Nanobody mutations at the interface with a Staphylococcus protein

The target is a carboxymuconolactone decarboxylase-like domain-containing protein from Staphylococcus.

Target sequence: MKNLINNFPEIANTFFSMTNNIQKCSAYSEKQNELILIGIFASHGYERGLKTHVIRALNLGADKDEIYSSIVLGLPVVGIVNINSSLDIAKEIITENEKL

Starting nanobody, numbered sequentially like the target: DVQLVESGGGLVQPGGSLRLSCAASGRPVSLSDNGWFRQAPGKAREFVVAISWDDETYDAVSLEGRFTISRDNAKNTVYLQINSLRPEDTAVYYCASLVSLSYGGLRQPEYYDYWGQGTLVTVSS

Structure prediction before any mutation:
Amino acid sequence: MKNLINNFPEIANTFFSMTNNIQKCSAYSEKQNELILIGIFASHGYERGLKTHVIRALNLGADKDEIYSSIVLGLPVVGIVNINSSLDIAKEIITENEKL
Amino acid sequence: DVQLVESGGGLVQPGGSLRLSCAASGRPVSLSDNGWFRQAPGKAREFVVAISWDDETYDAVSLEGRFTISRDNAKNTVYLQINSLRPEDTAVYYCASLVSLSYGGLRQPEYYDYWGQGTLVTVSS
């Protein structure tokens, strides 16, 4: 996002506004939105986005079983490679969250 | 509950350098966005620098790159390196933590969840 913010600030602001409005219009809780997004990013293999949404979910009170379930639900659709990699990434974040 | 404690402020000469520390507890600095803000007497609190959880750095263009943020995850501490100090840098410096990772809020003080008490930096004229 840094390059988009620095070089195209109006586009970046529009993107943030769209994202915030989608969250506000959602029928789901903030936690449920993050769990859904975890599944989407995990299935795409999009590591940076996955990490962000795992951190957000933990901050909203999601437990590890909820996070892992969000990832694993994509397995029949996208196969094992992205799902297994995403489980490793999520475990790393959850372990870091538990250190303090 | 996150607690932030700044240290390292004091009186410095123009052209000098200073490193401020922000010791954090309650949550890993590696899982939050962290920022430094400052407030001169009679002015609004202004953005100085920030570092995202994934180590991207952001600075106020008006400060001409004289301010550098870093962090030490093992010590759970965030740092502000201030170089080429000028009298207009005299202010109370605050560290802040954005643990919620709110969209688009890194430069805006109202989005930060936790704040330190501040440490005074005085640059002699």

All structures and rankings here are computed predictions, and none has been tested by experiment.

The first candidate carries E56M and L101N and ranks far lower than the starting design, which remains the template. No reliable pose is predicted. In the template's CDR3, Leu101 rests against target Ile55 and Arg56, whereas Glu56 in CDR2 only grazes the target. A polar amide at 101 plausibly suits that surface poorly, although the two mutations are not separated.

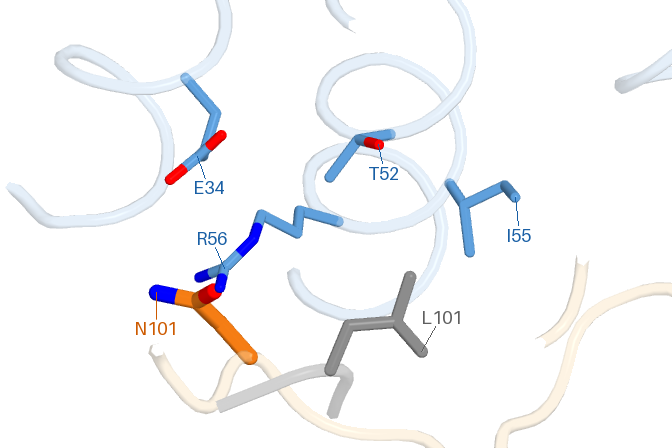
L101N, overlaid on the template's pose near target Thr52, Ile55 and Arg56, with the old side chain gray, the new one orange and target residues blue. Throughout, dashed lines are the polar contacts of just the one model drawn; the discussion ignores those that don't recur across predictions.

Combining R27K, L31V and L101S also ranks far lower, without a dependable pose. In CDR1 of the template, Arg27 hydrogen-bonds to target Asn97, and Leu31 lies against target Ile55, Ile93, Glu96 and Asn97. Shortening both leucines may remove too much nonpolar contact.

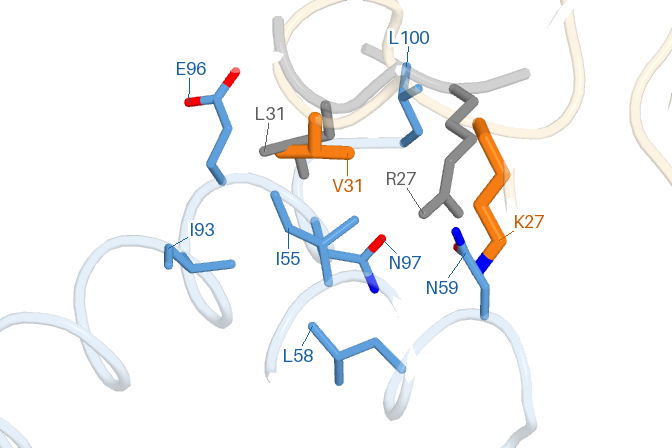
L31V and R27K with target Ile55, Ile93, Glu96 and Asn97.

With R27I, E56S and Y103G, the candidate again ranks far lower and cannot be placed with confidence. Isoleucine cannot make Arg27's side-chain hydrogen bond, and glycine removes the ring that meets target Thr19, Asn20 and Arg56 while adding flexibility to CDR3. Any of the mutations could contribute.

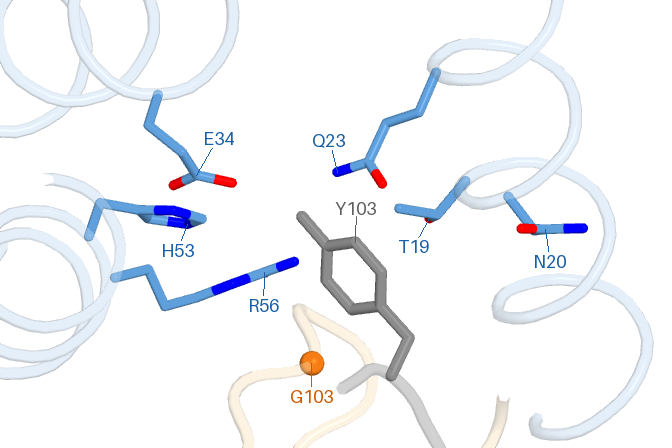
Y103G with target Thr19, Asn20 and Arg56.

S102D ranks about level with the template and is not kept. Ser102 only brushes target Arg56, and the aspartate stays similarly peripheral, near target Asn20 and Arg56. Neighboring contacts shift, but the new charge finds no salt-bridge partner in this loop.

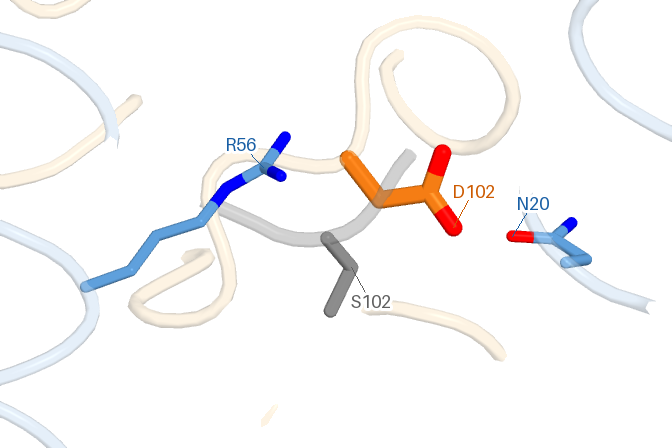
S102D with target Asn20 and Arg56.

R107Y leaves the ranking essentially unchanged, so the template stands. The arginine grazes target Asn6 and the tyrosine grazes target Ile5, suggesting that this CDR3 position contributes little with either side chain.

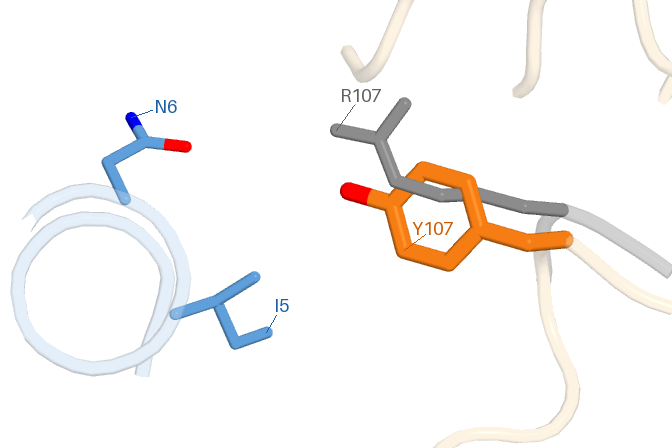
R107Y with target Ile5 and Asn6.

The pair L31E and V99A ranks far lower, with no credible pose. Glutamate brings a negative charge to a site bordered by target Ile55, Ile93 and the acidic Glu96, a likely mismatch. Alanine also trims Val99, whose backbone hydrogen-bonds to target Asn59, so the cause may be shared.

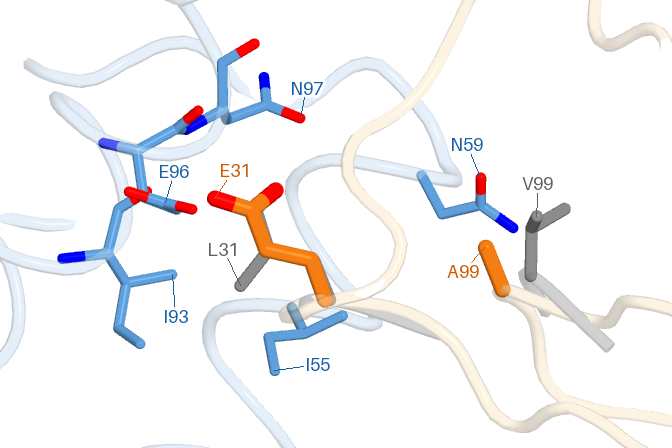
L31E and V99A, overlaid on the template's pose near target Ile55, Asn59, Ile93 and Glu96.

L31R alone ranks far lower as well, and its pose is unresolved. Here the loss traces to position 31. Although arginine could in principle pair with target Glu96, a long, charged side chain appears to be a poor substitute for leucine beside the target's isoleucines.

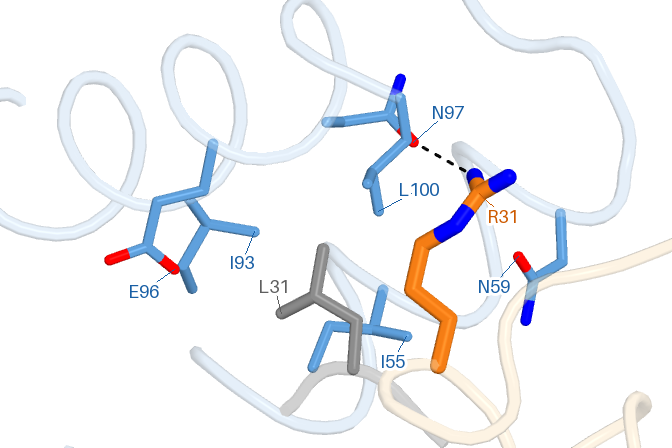
L31R with target Ile55, Ile93 and Glu96.

V99L ranks higher and becomes the template. Leucine keeps the backbone hydrogen bond to target Asn59 and adds packing against that residue, probably through its longer reach. Elsewhere, binder Leu31 gains a backbone hydrogen bond to Asn59 while leaving target Ile93, Leu101 reaches target Thr52, and Tyr103 moves from target Thr19 toward Met1.

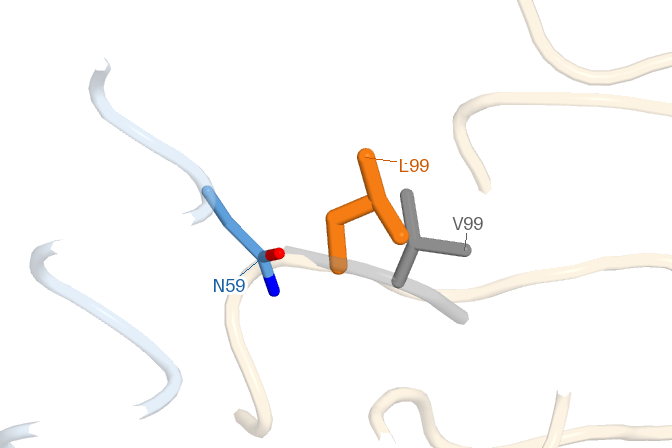
V99L with target Asn59.

The next candidate combines L101V, S102D and Y103A, ranks higher and is carried forward. Val101 gives up packing against target Arg56 but retains the backbone hydrogen bond to it and the contacts with Thr52 and Ile55. Ala103 loses the tyrosine's packing against target Met1 and Phe16. Asp102 now forms a salt bridge with target Arg48, hydrogen-bonds to and lies against Thr52, and bonds through its backbone to Arg56. Since S102D made no real difference earlier, the altered neighbors may be what lets the carboxylate reach these partners.

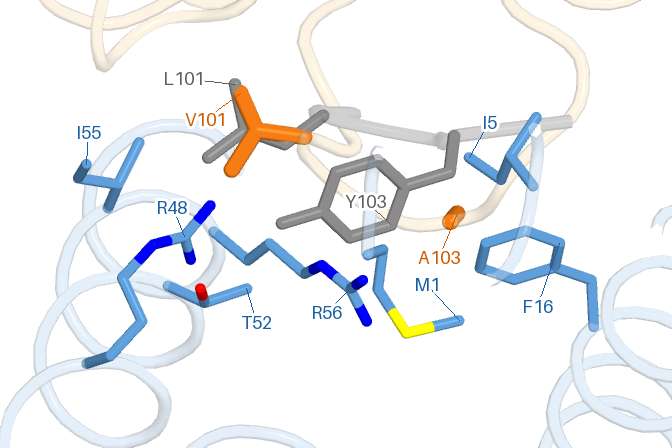
L101V and Y103A with target Phe16, Thr52, Ile55 and Arg56.

E56D with S100K ranks higher and gives the new template. Binder Ser100 scarcely reaches target Arg56, whereas the lysine lies along it and hydrogen-bonds to target Gln23, using both its long carbon chain and its amine. Binder Asp56 still touches target Lys2 but lacks the salt bridge that the glutamate makes in the preceding template. The contacts point to the lysine as the likelier source of the gain, though it is not tested alone.

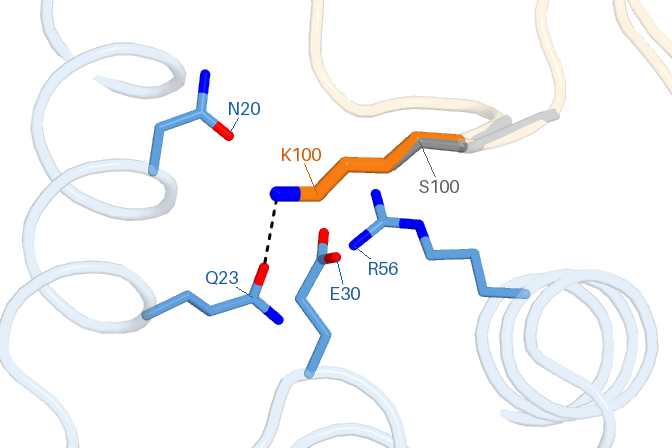
S100K with target Asn20, Gln23 and Arg56.

Y111S ranks about the same and is not adopted. Tyr111 in CDR3 only skims target Asn20, and serine has no lasting target contact, while binder Lys100 picks up a hydrogen bond to Asn20. The ring seems dispensable for the interface.

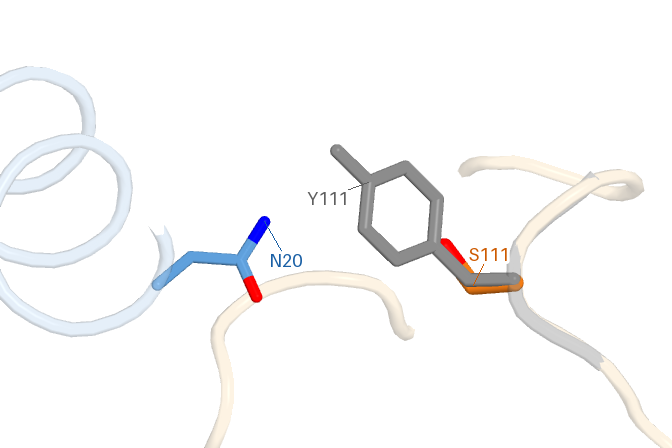
Y111S with target Asn20.

A candidate with D102S and G104S ranks lower. Ser102 keeps the backbone hydrogen bond to target Arg56 but loses the salt bridge to Arg48 and the contacts with Thr52, and binder Trp53 also leaves Arg48. Ser104 gains packing against target Phe16. Loss of the carboxylate is the more plausible cause, and the template keeps Asp102 and Gly104.

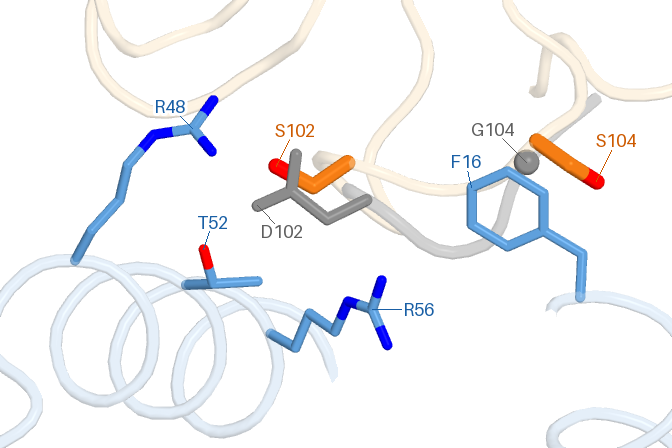
D102S and G104S with target Phe16, Arg48, Thr52 and Arg56.

Together, L31T, W53F and D54S rank far lower. Thr31 retains target Ile55 and the backbone bond to Asn59 but no longer reaches Glu96 or Asn97. In CDR2, Phe53 keeps the tryptophan's contacts with target Arg48, Lys51 and Ile55 and adds Thr52, while Ser54 replaces a salt bridge to Arg48 with a hydrogen bond. Reduced coverage at 31 and the lost charge at 54 are both plausible costs.

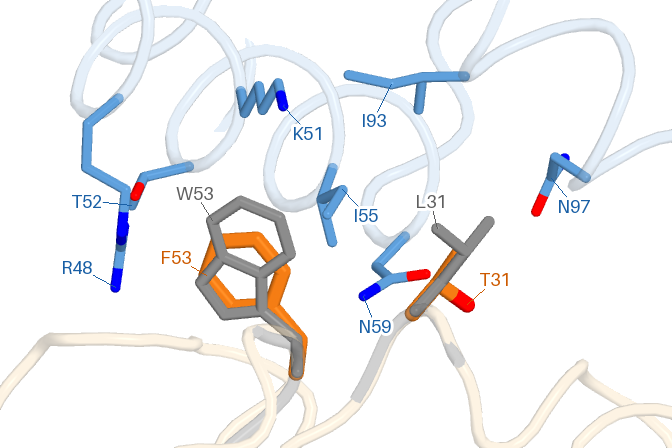
W53F and L31T with target Arg48, Lys51, Ile55 and Asn97.

A103P with G104F also ranks far lower. Proline touches target Met1 and phenylalanine meets target Phe16, but the backbone hydrogen bond from the template's Ala103 to target Asn20 disappears. Binder Lys100 loses target Gln23 and trades its packing along Arg56 for a backbone bond, and Val101 shifts from target Thr52 toward Arg56. A rigid residue followed by a bulky one probably reshapes the loop.

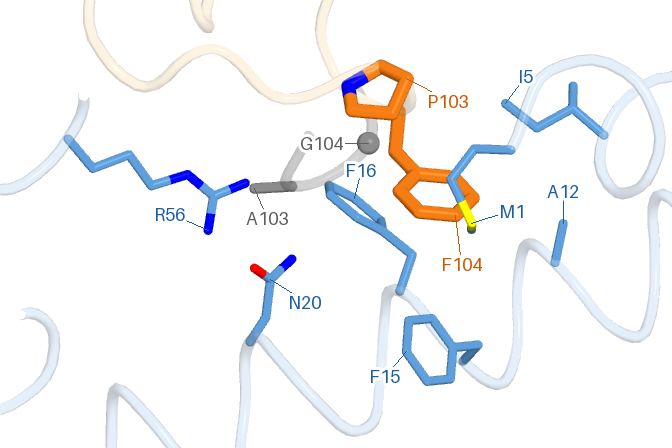
G104F and A103P with target Met1, Phe16 and Asn20.

The single mutation W53E ranks far lower. Glutamate hydrogen-bonds to target Thr52 and still touches Ile55, but it loses the ring's packing against Arg48 and Lys51 and forms no salt bridge with either. Binder Lys100 and Val101 rearrange as in the previous candidate. These basic target residues appear to offer position 53 a surface for a broad ring more than a partner for an acid.

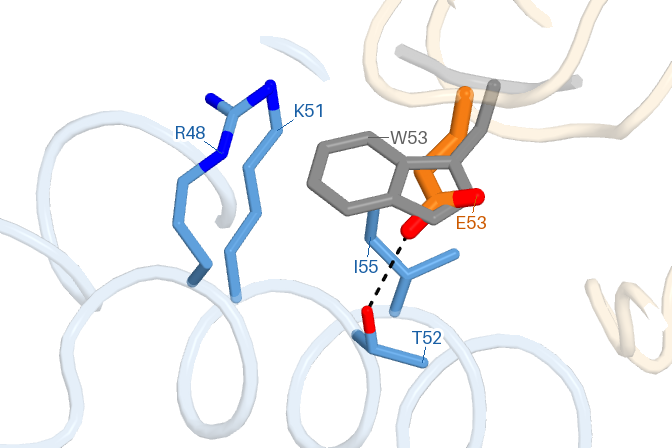
W53E with target Arg48, Lys51, Thr52 and Ile55.

Pairing S30A with A103T gives a candidate that ranks far lower. Ala30 still touches target Glu96 but lacks the serine hydroxyl for hydrogen bonding. Thr103 meets target Phe16 in place of the backbone bond to Asn20, and binder Lys100 again loses Gln23 and its packing along Arg56. Either the missing hydroxyl or the branched side chain in CDR3 could be responsible.

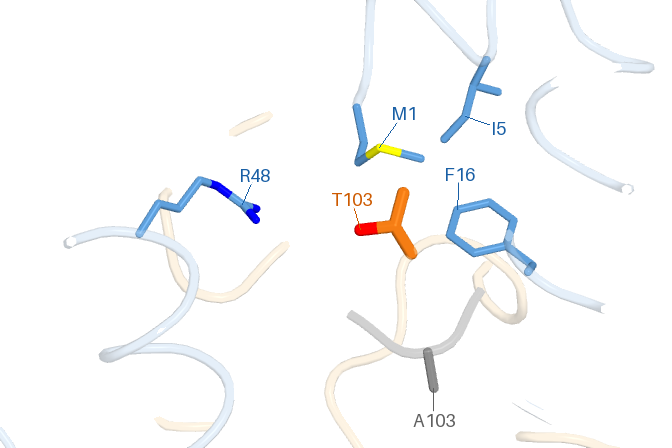
A103T with target Met1, Ile5 and Phe16, with the template overlaid on the candidate's pose.

R27K with Y111F ranks on a par with the template, which is retained. Lys27 reproduces the arginine's hydrogen bonds to target Asn59 and Asn97 and its packing against Asn59, while Phe111 makes no persistent contact. This tolerance suggests that the earlier drop with R27K, L31V and L101S owes more to the leucine mutations, although the templates differ.

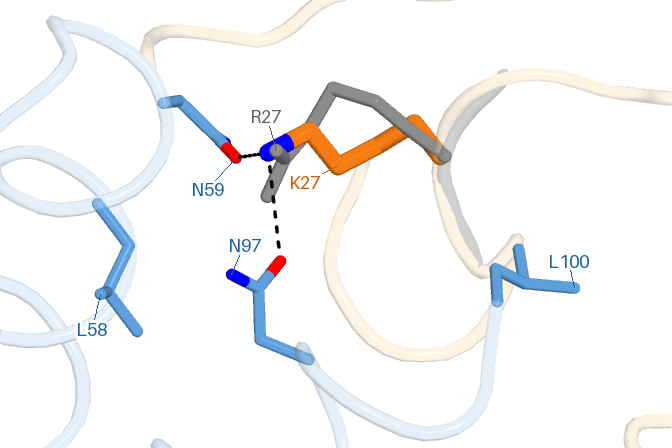
R27K with target Asn59 and Asn97.

The best design overall carries E56D, V99L, S100K, L101V, S102D and Y103A. It ranks far higher than the starting nanobody, and its interface is predicted with confidence.

Final sequence: DVQLVESGGGLVQPGGSLRLSCAASGRPVSLSDNGWFRQAPGKAREFVVAISWDDDTYDAVSLEGRFTISRDNAKNTVYLQINSLRPEDTAVYYCASLLKVDAGGLRQPEYYDYWGQGTLVTVSS

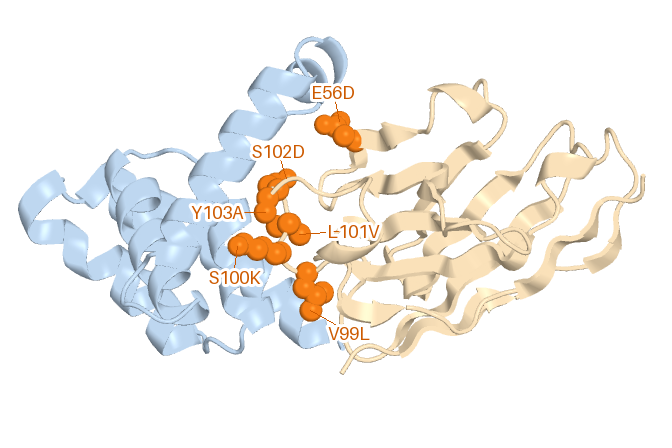
The final complex, with the target pale blue, the binder pale orange and side chains that differ from the start shown as orange spheres.

The predictions favor a binder that covers the target helix running from Arg48 to Asn59, with nonpolar side chains around Ile55. That means leucine at binder position 31, a broad aromatic ring such as tryptophan at 53, and an aliphatic residue at 101, where valine fits the final loop. Leucine is preferred to valine at 99, against target Asn59.

Around this core, the favored design directs Asp54 and Asp102 toward target Arg48, Ser30 toward Glu96, and Lys100 along Arg56 to Gln23. Arginine or lysine at binder position 27 serves target Asn59 and Asn97. Asp102 engages its partners only in the remodelled CDR3, where the small Ala103 and Gly104 follow it. Positions 107 and 111 tolerate the replacements tried.

The clearest mutations to avoid are arginine at 31 and glutamate at 53, each of which ranks far lower alone. Evidence from combined mutations also argues against shorter or acidic residues at 31, polar residues at 101, removal of the acids at 54 and 102 or the hydroxyl at 30, and rigid or bulkier replacements for Ala103 and Gly104.